Client: The target is glucose-1-phosphate adenylyltransferase from Chloroflexota.

Target sequence: MQLTNAADLLALNRHYLTTGGDTPQLAPRTVGQHTHLITPLRIEEGTTIGPGCVIGPRVYIERNCRIGADVLIKDAVILRDTVIEDGKQVVGEVVS

Starting nanobody: EVQLVESGGGLVQAGGSLRLSCVASGIIIRNRRMAWYRQPPGNERDWVATILGDVTVEADSVKGRFTVSRDNAKNTLYLQMNSLEPEDTATYYCWDRKEDIWGQGTLVTVSS

Predicted starting complex, target first:
Amino acid sequence: MQLTNAADLLALNRHYLTTGGDTPQLAPRTVGQHTHLITPLRIEEGTTIGPGCVIGPRVYIERNCRIGADVLIKDAVILRDTVIEDGKQVVGEVVS
Amino acid sequence: EVQLVESGGGLVQAGGSLRLSCVASGIIIRNRRMAWYRQPPGNERDWVATILGDVTVEADSVKGRFTVSRDNAKNTLYLQMNSLEPEDTATYYCWDRKEDIWGQGTLVTVSS
């Protein structure tokens, strides 16, 4: 189980991304070809992102995640050390 | 043979609207990952919007102004473009991820 509940984490994420300044922090280790990043968005260090992804808006990806190819992530929090398999769609969720 | 054919481009004044169509043949577009791209004169092709299933995502530069949708019965992908700006001038292309194919493009010119 993630921290307290998914709804609380999603609300905190939206608040953090919208009030933490206009400069998104994008520190992924790699980003594959044809991947599109849409603000507001935060991606922490150590995370790898495959080709052909669409990520954002309102997405927070914690450190050391592995995002596969052709992944769509929107309105979501991806907790540290998470693997998202190729072709997955993550919308409105907290994933661990 | 898989083909994508775009239409609906033309000349429009700033602030105006256009609706682009992309008719697909040789594939059924239902639930497929498809996208719109655009290539401004003298520049590289830029991503505009993606649809996958019922989920859509638009680039920051067009968010709030452009909407991607599809009509499965007509096997057609749409791009509704509102509040057009001169910077939106480009040839617009429809793209299918699975077949990795592009249409021929349709030119949109936005005058100030």
């Amino acid at each position: 189980m993630q921290l307290t509940n998914a709804a609380d984490l999603l609300a905190l994420n939206r608040h953090y991304l919208t009030t933490g300044g206009d400069t998104p922090q994008l520190a992924p280790r790699t980003v594959g070809q044809h991947t599109h990043l849409i603000t507001p968005l935060r991606i922490e260090e150590g995370t790898t992102i495959g080709p052909g992804c669409v990520i954002g808006p309102r997405v927070y990806i914690e450190r050391n995640c592995r995002i596969g190819a052709d992944v769509l992530i929107k309105d979501a929090v991806i907790l540290r050390d998470t693997v998202i398999e190729d072709g997955k769609q993550v919308v409105g969720e907290v994933v661990s | 043979e898989v083909q994508l054919v775009e239409s609906g481009g033309g000349l429009v004044q700033a602030g105006g609207s256009l609706r682009l169509s992309c008719v697909a043949s040789g594939i059924i577009i239902r639930n497929r990952r498809m996208a719109w791209y655009r290539q401004p004169p003298g520049n590289e092709r830029d991503w505009v919007a993606t649809i996958l299933g019922d989920v859509t995502v638009e680039a920051d530069s067009v968010k709030g102004r452009f909407t991607v949708s599809r009509d499965n019965a007509k096997n057609t992908l749409y791009l509704q473009m509102n509040s057009l700006e001169p910077e939106d001038t480009a040839t617009y292309y429809c793209w299918d991820r699975k077949e990795d194919i592009w249409g021929q493009g349709t030119l949109v010119t936005v005058s100030s």

Consultant: All structures and outcomes here are computed predictions, with no experimental check.

Client: Numbering each chain sequentially, what does R33K do in the binder's CDR1?

Consultant: It is predicted to weaken binding. R33 hydrogen-bonds to the backbone of target G52, while the lysine variant has no reliable placement. Lysine keeps the charge but may not reproduce arginine's reach and bonding geometry. The starting design remains the parent, the design each new variant is built on and compared with.

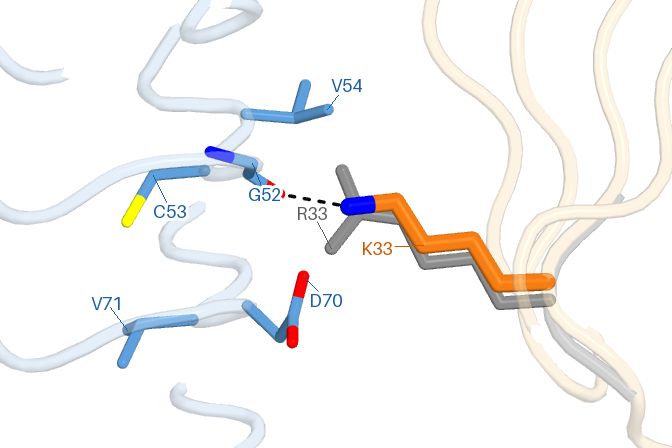
R33K near target G52 and D70, with the old side chain gray, the new one orange and target residues blue. Only one of the repeated predictions is pictured each time, with dashes for its possible hydrogen bonds; a bond that most other predictions lack is treated as absent in the text.

Client: What about E58I in CDR2 with R97A in CDR3?

Consultant: Predicted affinity falls. Binder E58 only grazes target I38, but R97 forms a salt bridge with target D70, which alanine cannot make. That loss is the likelier cause, though the substitutions come together and the variant's pose is uncertain. Neither is kept.

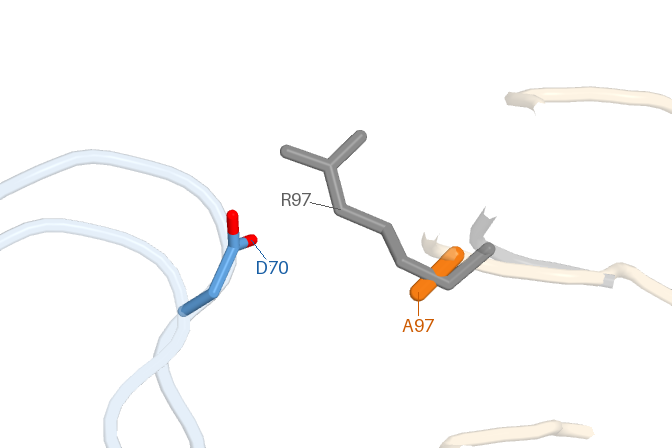
R97A beside target D70.

Client: And R33Q with L52I in CDR2?

Consultant: Predicted affinity is essentially unchanged, so the parent stays. Binder Q33 retains the hydrogen bond to target G52, suggesting that this bond needs no positive charge. Where L52 rests against target L72, the differently branched I52 only brushes V54, L72 and Q89. Binder W95 and R97 gain contacts with target H34 and G52, respectively, while binder W47 and V55 lose theirs with target V54 and V91. These changes may offset each other.

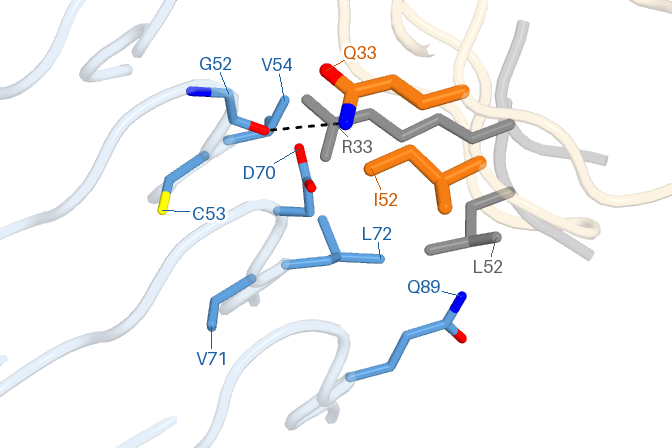
R33Q and L52I with target G52, V54, L72 and Q89.

Client: How do R33W, V57Y and E58M fare together?

Consultant: They are predicted to strengthen binding greatly. Binder W33 gives up the bond to target G52 and lies against D70 and L72. In CDR2, Y57 keeps valine's contacts with target I38 and V54, extends to L72 and K74, and hydrogen-bonds to Q89. M58, like the glutamate, hardly meets target I38, and framework K63 adds a hydrogen bond to target T39.

The two aromatic side chains plausibly help by covering more nonpolar surface, although this variant cannot divide the credit. It becomes the parent.

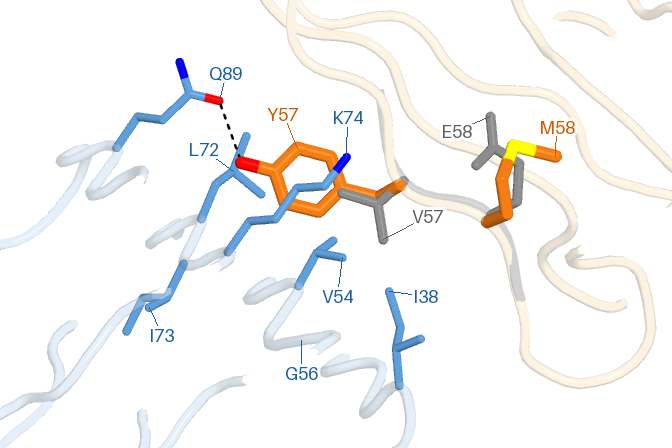
V57Y and E58M with target I38, V54, L72, K74 and Q89.

Client: What happens with R97D?

Consultant: Predicted affinity drops sharply, and no dependable pose emerges. The substitution replaces the salt-bridge partner of target D70 with another negative charge, probably turning attraction into repulsion. The parent keeps R97.

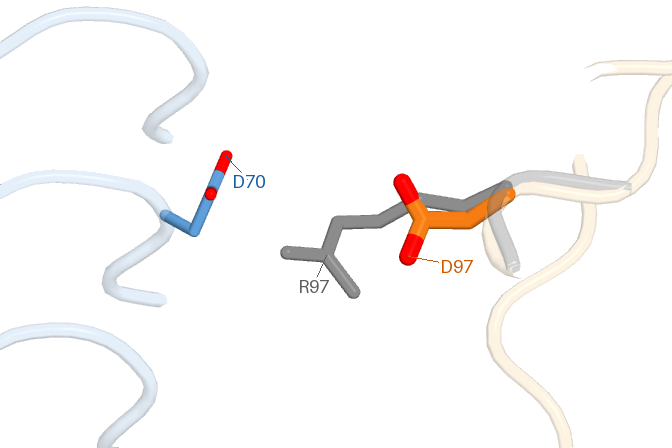
R97D beside target D70, laid onto the parent's pose.

Client: How about T50S and Y57W, both in CDR2?

Consultant: The pair is predicted to diminish binding severely and is discarded. Binder T50 makes only a glancing contact with target V54, whereas Y57 spans several target residues. Tryptophan is bulkier and lacks tyrosine's hydroxyl, so it may fit that surface poorly. The pose is unresolved, however, and the serine could also contribute.

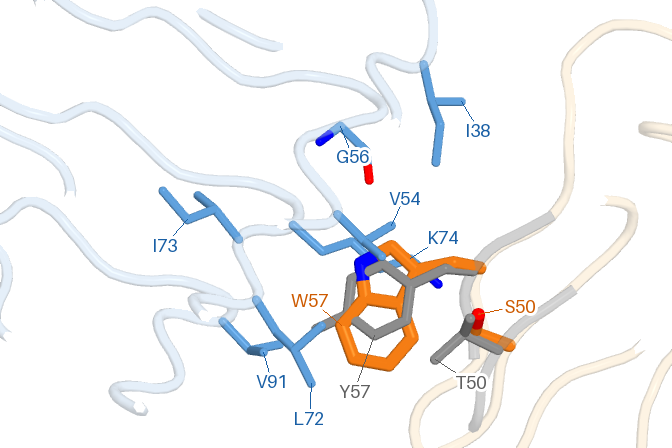
Y57W and T50S with target I38, V54, L72 and K74.

Client: And Y57V alone?

Consultant: Predicted affinity decreases steeply, with no trustworthy pose. Restoring the original valine isolates this position and shows that the parent's predicted binding depends on the tyrosine. Valine is presumably too short to reach target L72 and K74, and its side chain cannot hydrogen-bond to Q89. Y57 stays.

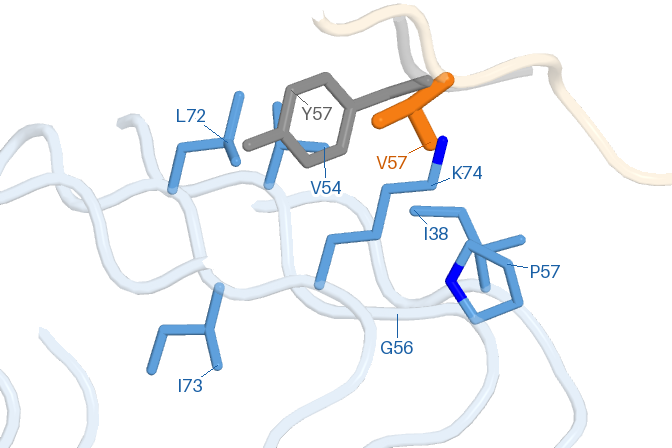
Y57V with target I38, V54, L72 and K74.

Client: What does L52E with R97Y give?

Consultant: A large fall in predicted affinity, so neither is adopted. In the parent, binder L52 sits against target L72 and Q89. Glutamate would put a charge beside that nonpolar leucine, while tyrosine at 97 cannot form the salt bridge to target D70. Either could be responsible, and the variant's placement is too uncertain to say.

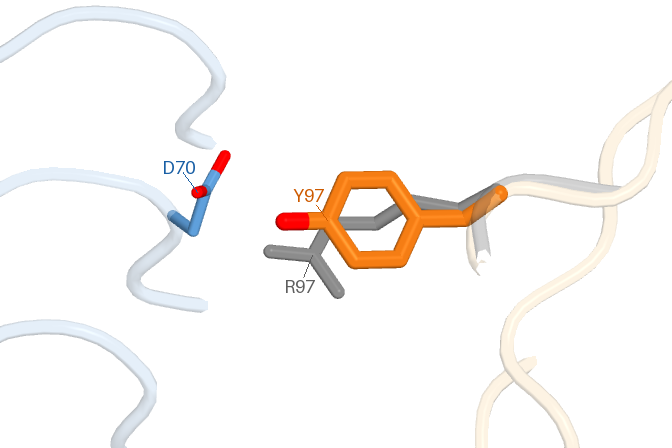
R97Y beside target D70, laid onto the parent's pose.

Client: What about T50M, L52Y and T56Q, all in CDR2?

Consultant: They are predicted to weaken binding greatly. In the parent, T50 skims target V54, L52 contacts target L72 and Q89, and the backbone of T56 hydrogen-bonds to target K74. All three replacements are larger and might crowd the interface, but without a credible pose that is only an inference. The parent stands.

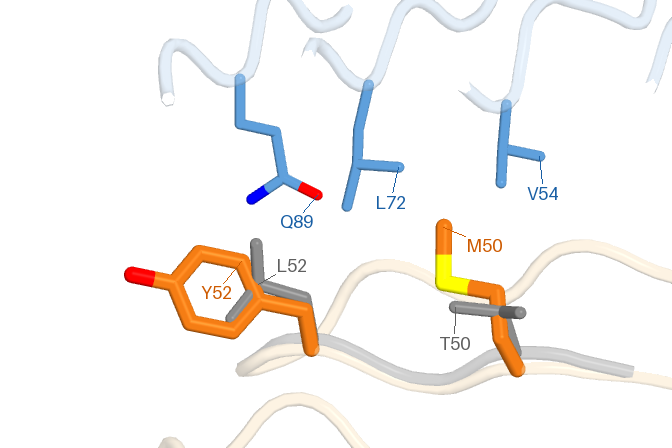
L52Y and T50M with target V54, L72 and Q89, laid onto the parent's pose.

Client: And L52Q?

Consultant: It is predicted to boost binding. Binder Q52 touches target L72 and Q89 just as leucine does, so the contacts do not explain the gain. A flexible, uncharged amide may suit a spot bordered by one nonpolar and one polar residue. This variant is the new parent.

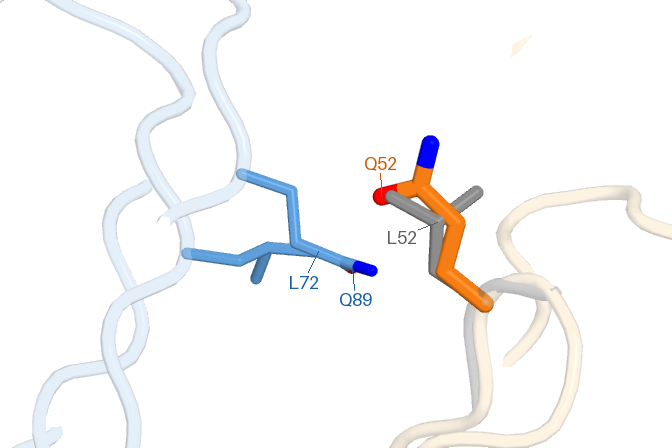
L52Q with target L72 and Q89.

Client: How does the combination of W33Y, T50F and Y57I do?

Consultant: Predicted affinity falls a long way, and no convincing complex forms in the prediction. The substitutions shrink the ring lying on target D70 and L72, add bulk near target V54, and remove the ring spanning target I38 to K74. Losing Y57 may be enough, given the valine result, so this says little about the other two. None carries forward.

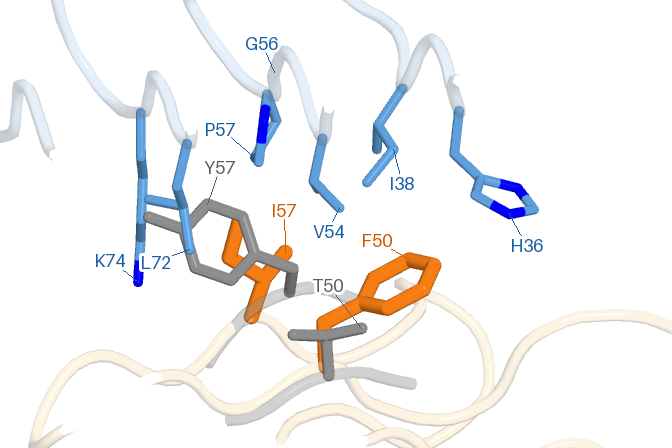
Y57I and T50F with target I38, V54, L72 and K74.

Client: What does R97H do?

Consultant: It is predicted to diminish binding sharply, leaving the pose undetermined. Histidine is shorter than arginine and mostly uncharged at neutral pH, so it probably cannot sustain the salt bridge to target D70. Simply avoiding a negative charge here appears insufficient. The parent is unchanged.

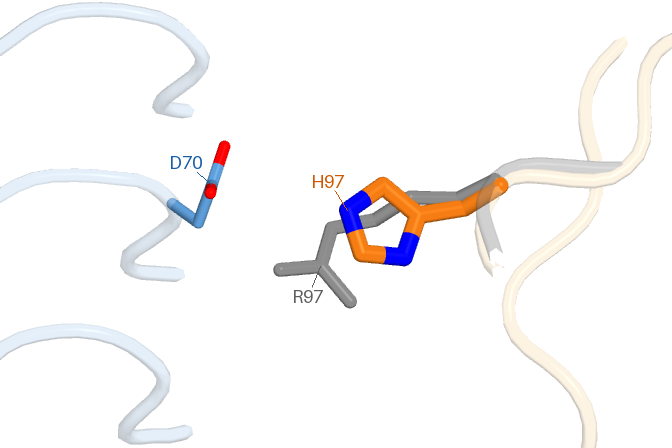
R97H beside target D70, laid onto the parent's pose.

Client: And T56V?

Consultant: Predicted affinity decreases greatly. Binder V56 still makes the backbone hydrogen bond to target K74, but the binder shifts on the target. Valine resembles threonine with a methyl in place of the hydroxyl, so that hydroxyl may help shape the loop or favor contact with water. The contacts alone do not account for the loss. T56 is retained.

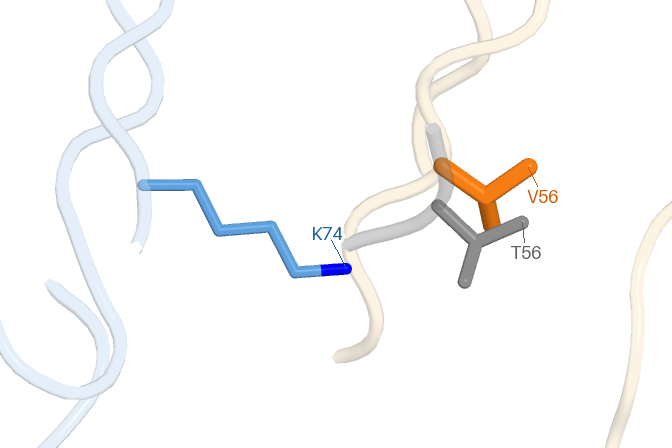
T56V beside target K74.

Client: What about T50I with Y57N?

Consultant: This pair is predicted to weaken binding substantially and is set aside. No reliable arrangement is found, but a small, polar asparagine seems unlikely to replace tyrosine's cover of target I38, V54, L72 and K74. The effect of isoleucine at binder position 50, near target V54, cannot be separated from that.

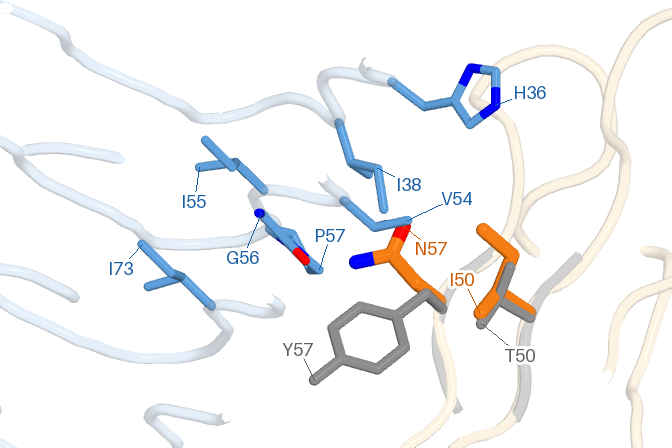
Y57N and T50I with target H36, I38 and V54, laid onto the parent's pose.

Client: And W33R with Y57V?

Consultant: Predicted affinity falls steeply with these two starting residues restored. Binder R33 hydrogen-bonds to the target backbone at G52 and D70 in place of tryptophan's packing, and V57 reaches only target I38 and V54. Binder Y37 gains a hydrogen bond to target H36, and T50 settles against target V54, but Q52 loses target L72 and D60 no longer packs against target T39.

Binder positions 33, 52 and 57 all lose contact with target L72, which suggests that covering it matters more than the added hydrogen bonds. The parent stays.

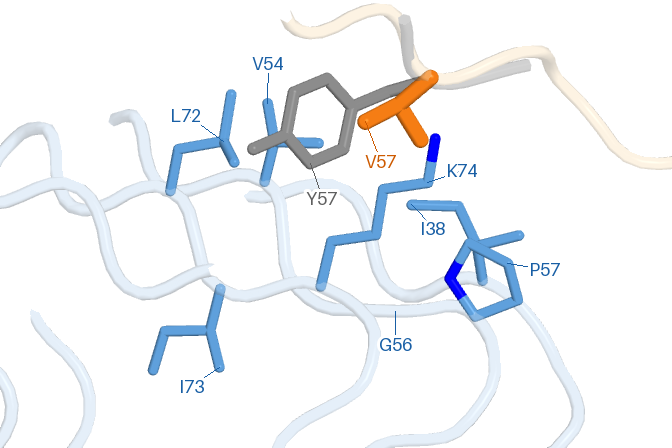
Y57V with target I38, V54, L72 and K74.

Client: What happens with M58E and R97K?

Consultant: Predicted affinity rises, and both are kept. Binder K97 preserves the packing and salt bridge with target D70, consistent with a need for a long, positive side chain. E58 grazes target I38 much as methionine does. With these contacts unchanged, the reason for the gain is unclear, and neither substitution can be credited alone.

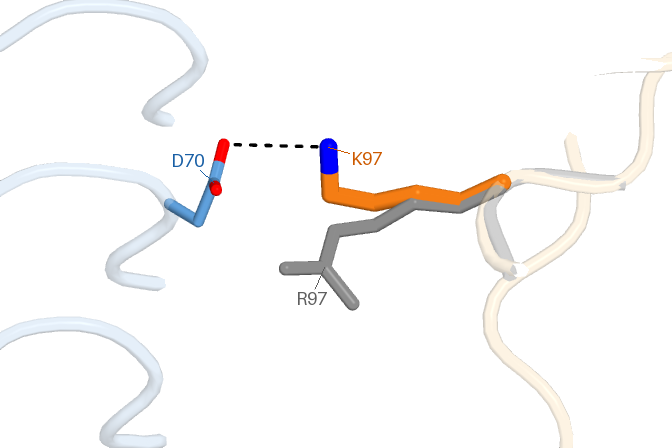
R97K beside target D70.

Client: Which design is best overall?

Consultant: That last variant, which differs from the start by R33W, L52Q, V57Y and R97K. Its predicted affinity is far higher than the starting design's, and its interface is modelled with confidence.

Final sequence: EVQLVESGGGLVQAGGSLRLSCVASGIIIRNRWMAWYRQPPGNERDWVATIQGDVTYEADSVKGRFTVSRDNAKNTLYLQMNSLEPEDTATYYCWDKKEDIWGQGTLVTVSS

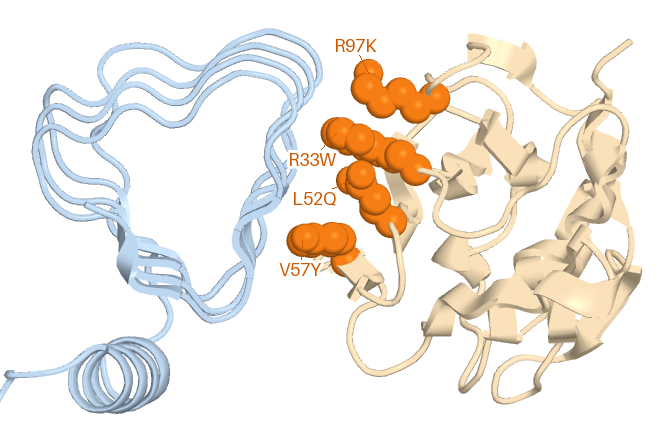
The final complex, with the target pale blue, the binder pale orange and side chains that differ from the start as orange spheres.

Client: So what does this target want from a binder?

Consultant: The predictions favor aromatic cover over target I38, V54 and L72, with a positive charge beside target D70. At binder position 57 they favor tyrosine, which spans that nonpolar surface and can hydrogen-bond to target Q89. Tryptophan at 33 covers target D70 and L72, though its contribution is never isolated. Position 97 suits lysine or arginine, 52 suits neutral glutamine, and 56 favors threonine over valine.

Around these, binder V55 contacts target V91, framework W47 lies on target H36, I38 and V54, and framework D60 and K63 hydrogen-bond to target T39. None of the four is varied, so their importance is inferred from contacts.

The predictions argue against removing or reversing the charge at 97, shrinking Y57, or losing contact with target L72. Every variant that replaces binder T50 also fares poorly, but always alongside other substitutions, so keeping it is only a precaution.